Student: A phenylalanine sits in a loop of our target, the META domain-containing protein from Aliiroseovarius sp., and a nanobody is modelled against it.

Target: MKYSNNIVAVFFLPLALAACTPDESLTAFVPPGSTWTLIEMNGEPVRFDTTLTFPEPGRIEGQAVCNRYSAAQTAPYPWFDAEDFVATKMACDGLADEQAYFDTLASIAFSEVSGPSLALSGESGEELIFALQ

Starting nanobody: QVQLQESGGGLVQAGGSLRLSCAASGSTIGDYDMGWYRQAPGKEREFVATISRGGSTDYADSVKGRFTISRDNAKNTVYLQMNSLKPEDTAVYYCAVEKTNPKLNYAWPLYWGQGTQVTVSS

How do they meet?

Tutor: That residue is the target's F85. The nanobody's CDR3 covers it and the helix bearing F102, while framework residues R45 and F47 form backbone hydrogen bonds with target A91 and K89. Numbering runs sequentially along each chain, without an antibody scheme. All structures and outcomes here are computed, and none has been tested experimentally.

Student: Every swap is in the nanobody's CDR3, starting with W108→M. The tryptophan lies against target Q99, F102 and D103, hydrogen-bonding to Q99. What happens?

Tutor: This candidate ranks worse than the start. Methionine touches only Q99, and nanobody Y106 loses target K89. Reduced coverage may be the cost in this setting.

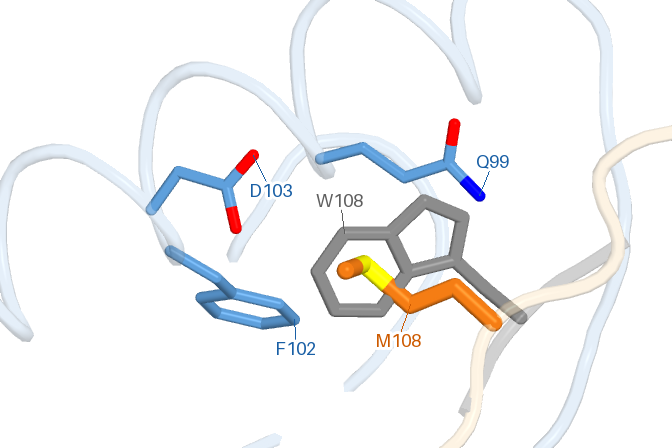
W108→M beside target Q99, F102 and D103, with the old side chain gray, the new orange and the target blue. Only one of the repeated predictions is pictured each time, with dashes for its possible hydrogen bonds; a bond that most other predictions lack is treated as absent in the text.

Student: What about K103→R with L104→I? The lysine pairs with target D81, bonds to A82's backbone and touches A106; the leucine meets F85, F102 and A106.

Tutor: The pair comes out far behind in the prediction. Arginine keeps the salt bridge but bonds to A106's backbone instead, and both I104 and nanobody Y106 miss target F102. That loss may matter, though neither swap is isolated.

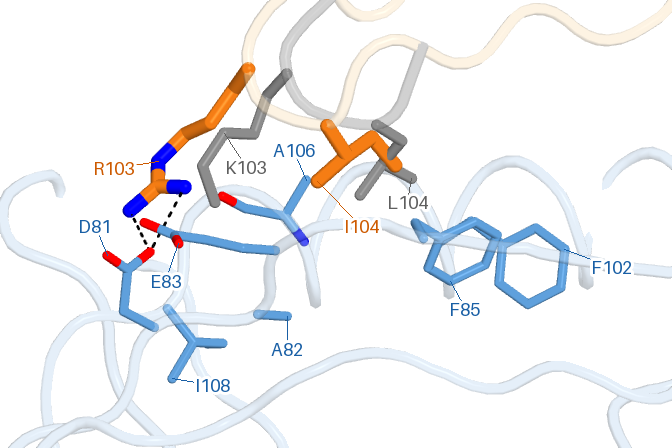
K103→R and L104→I near target D81, A82, F85, F102 and A106.

Student: And A107→P, where the alanine has no consistent target contact?

Tutor: It is far inferior by the score. Proline finds no lasting contact either, while nanobody K103 gains a bond to target A106's backbone. The contacts don't explain the drop.

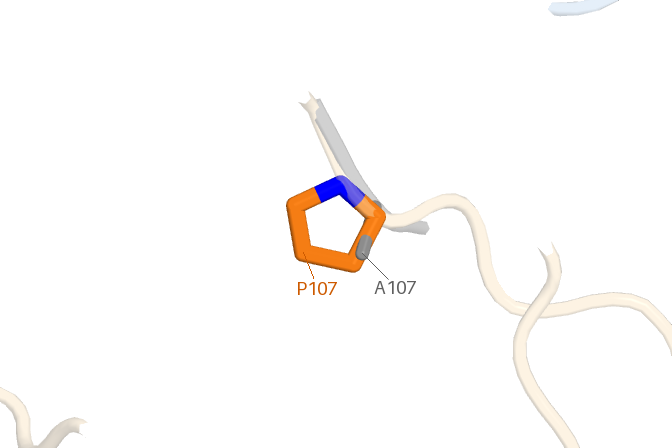
A107→P, with no target residue close enough to draw.

Student: How does L104→V fare, changing the leucine against target F85, F102 and A106?

Tutor: It ranks far worse, with no reliable binding arrangement. Valine is shorter and branches near the backbone, so it probably cannot reach across this hydrophobic patch.

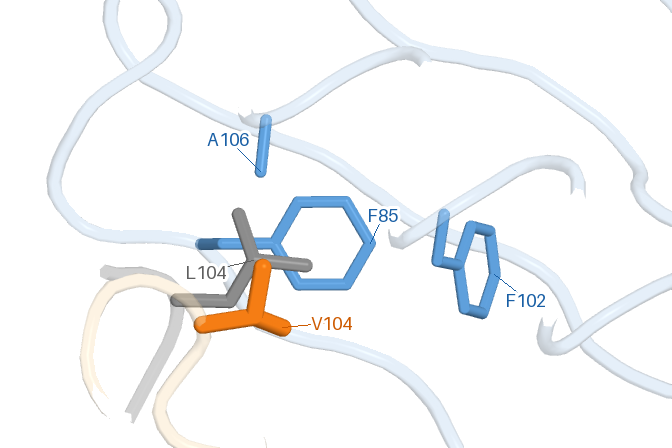
L104→V with target F85, F102 and A106.

Student: Then N101→Q with L104→F? The asparagine hydrogen-bonds to target D103, and the leucine sits on that same patch.

Tutor: Together they are predicted to strengthen binding, and this becomes the current lead. Glutamine rests against target D103 and A106. Phenylalanine keeps leucine's partners and adds A82 and L105, although nanobody D58 loses its salt bridge to target K89. A broad ring plausibly fills the patch better, but the credit belongs to the pair.

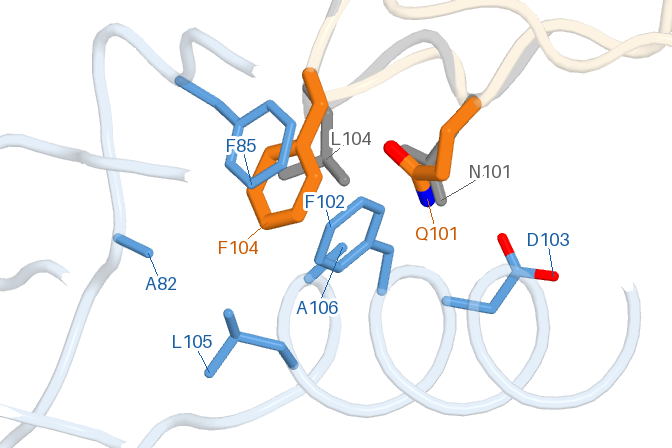
N101→Q and L104→F among target A82, F85, F102, D103, L105 and A106.

Student: On that lead, what do K99→P and L110→I do? The lysine forms a salt bridge with target D103, and the leucine just grazes target Q99.

Tutor: They put the candidate far behind in the prediction, without a trustworthy placement. Proline removes the charge and constrains the backbone, which could disturb CDR3, but isoleucine may contribute too.

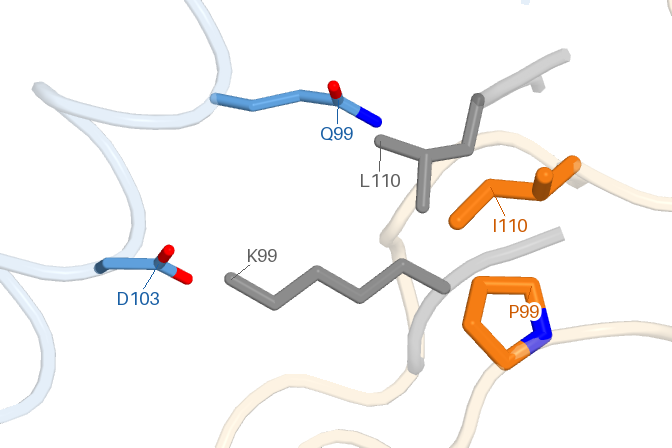
K99→P and L110→I near target Q99 and D103.

Student: What of Y106→W? The tyrosine contacts target F85, A87, K89 and F102 and hydrogen-bonds to T88's backbone.

Tutor: That ranks worse than the current lead. Tryptophan adds target V86 and the D58 salt bridge returns, but F102 and the T88 bond are lost. Tyrosine's shape and hydroxyl seem to suit this spot better.

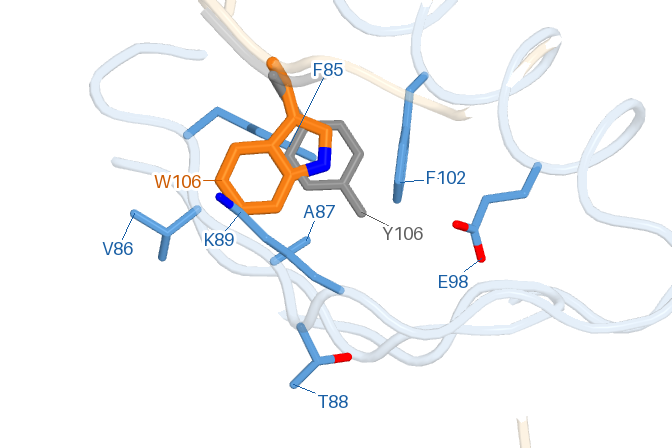
Y106→W beside target F85, V86, A87, T88, K89 and F102.

Student: And F104→M, replacing the ring that touches target A82, F85, F102, L105 and A106?

Tutor: It is predicted to weaken binding greatly, and no dependable complex emerges. Methionine is hydrophobic but slim and flexible, so greasiness alone is apparently insufficient.

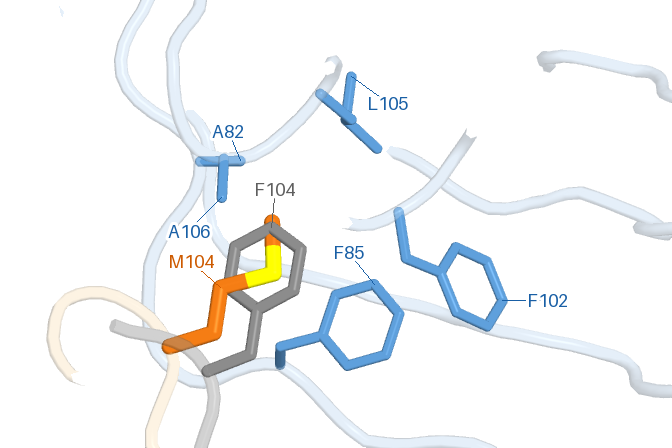
F104→M with target A82, F85, F102, L105 and A106.

Student: How about Y106→K, at the tyrosine spanning target F85, A87, T88, K89 and F102?

Tutor: This one is inferior by the score. Lysine retains F85, A87 and F102 but loses K89 and the T88 bond. Nanobody D58 regains its salt bridge, while K99 loses its own and Q101 leaves target A106. A flexible chain probably replaces the ring only partly, and its charge may sit poorly near K89.

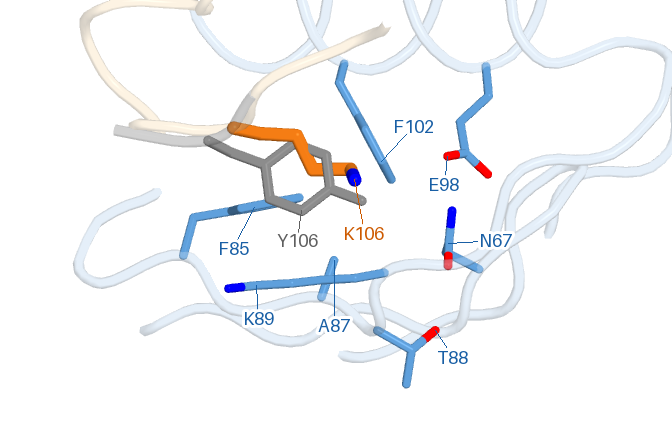
Y106→K near target F85, A87, T88, K89 and F102.

Student: What does F104→V do to the ring's site around target F85 and F102?

Tutor: The candidate comes out far behind, and the prediction cannot place it with confidence. As before, valine looks too short.

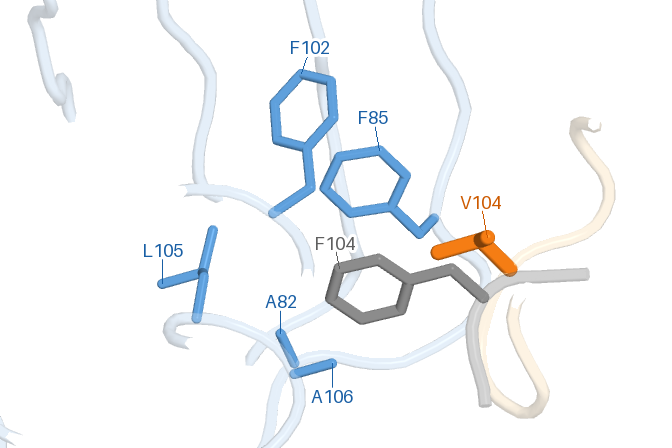
F104→V facing target A82, F85, F102, L105 and A106.

Student: And W108→Y? In the current lead, the tryptophan touches target L95, Q99 and F102.

Tutor: It ranks about level, so the lead stays. Tyrosine touches only Q99, and nanobody K99 loses its salt bridge. Tryptophan's wider coverage seems dispensable in this background.

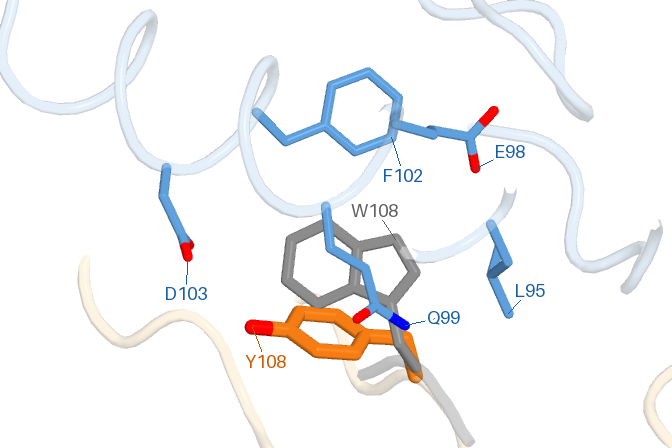
W108→Y beside target L95, Q99, F102 and D103.

Student: What about F104→Y with Y106→V? Both original rings contact target F85 and F102, among their other neighbours.

Tutor: The combination is predicted to weaken binding. Y104 bonds to target A106's backbone but loses F102 and L105, and V106 keeps only F85. The D58 salt bridge returns, while nanobody Q101 and W108 shed contacts. Neither new residue reaches F102, a plausible cost, though the blame cannot be divided.

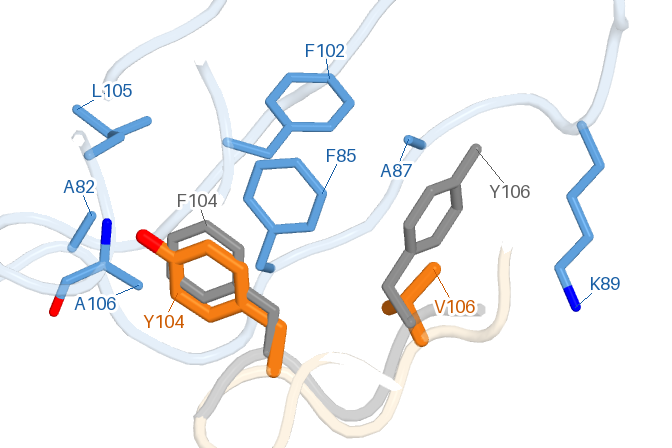
F104→Y and Y106→V among target A82, F85, A87, K89, F102, L105 and A106.

Student: What if W108→M is made on the current lead, where tryptophan meets target L95, Q99 and F102?

Tutor: Here it is superior by the score and is carried forward. Methionine again touches only Q99. In the framework, R45 gains contact with target A91 and D58 regains K89, while E44 leaves C92. The same swap ranked worse on the start, so perhaps Q101 and F104 let a slimmer residue settle better.

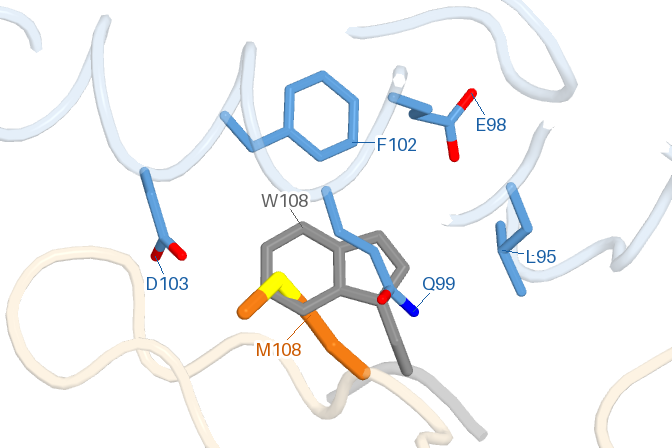
W108→M near target L95, Q99, F102 and D103.

Student: And A107→P on this new lead, where alanine still lacks a steady partner?

Tutor: It comes out ahead in the prediction and becomes the current lead. Proline now rests against target K89, and nanobody Y106 gains a hydrogen bond to target N67, though the D58 salt bridge goes. Proline may stiffen a loop shape that is useful only with the intervening swaps, which would fit its poor showing on the start.

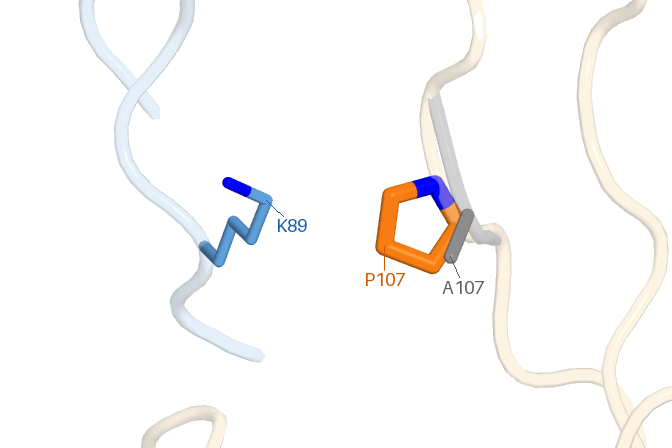
A107→P beside target K89.

Student: How does F104→H fare, at the ring contacting target A82, F85, F102, L105 and A106?

Tutor: It ranks far worse, with no convincing docked structure. Histidine is aromatic but smaller and more polar, probably a poor match for this patch.

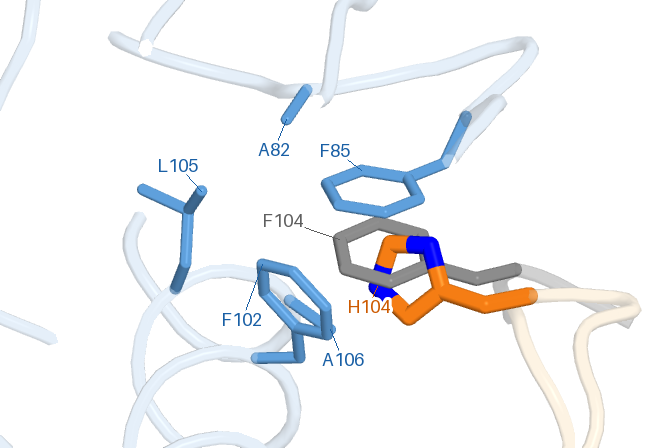
F104→H with target A82, F85, F102, L105 and A106.

Student: Which design is best overall?

Tutor: The one carrying N101→Q, L104→F, A107→P and W108→M. It ranks far better than the start, with a confidently predicted interface.

Final nanobody: QVQLQESGGGLVQAGGSLRLSCAASGSTIGDYDMGWYRQAPGKEREFVATISRGGSTDYADSVKGRFTISRDNAKNTVYLQMNSLKPEDTAVYYCAVEKTQPKFNYPMPLYWGQGTQVTVSS

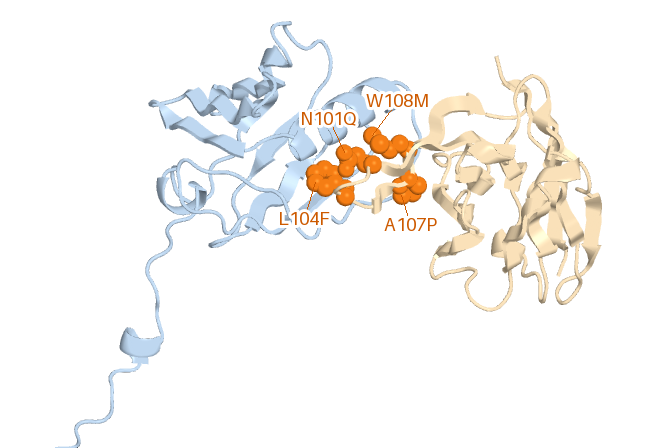
The final complex, with the target pale blue, the nanobody pale orange and the changed side chains as orange spheres.

Student: So what does this target want from a binder?

Tutor: The predictions favor a large, nonpolar ring at nanobody position 104, against target F85 and F102. Phenylalanine does best there, while valine, methionine and histidine are ones to avoid. At 106 they prefer tyrosine, which reaches both phenylalanines and bonds to T88's backbone, over tryptophan or lysine.

Around that core, the best design keeps K99 and Q101 facing target D103, K103 paired with target D81, and the framework's backbone bonds to K89 and A91, although no candidate tests these individually. The D58 salt bridge appears optional. Proline at 107 and methionine at 108 are favored in a loop already carrying Q101 and F104, so avoid adding either alone to the starting sequence.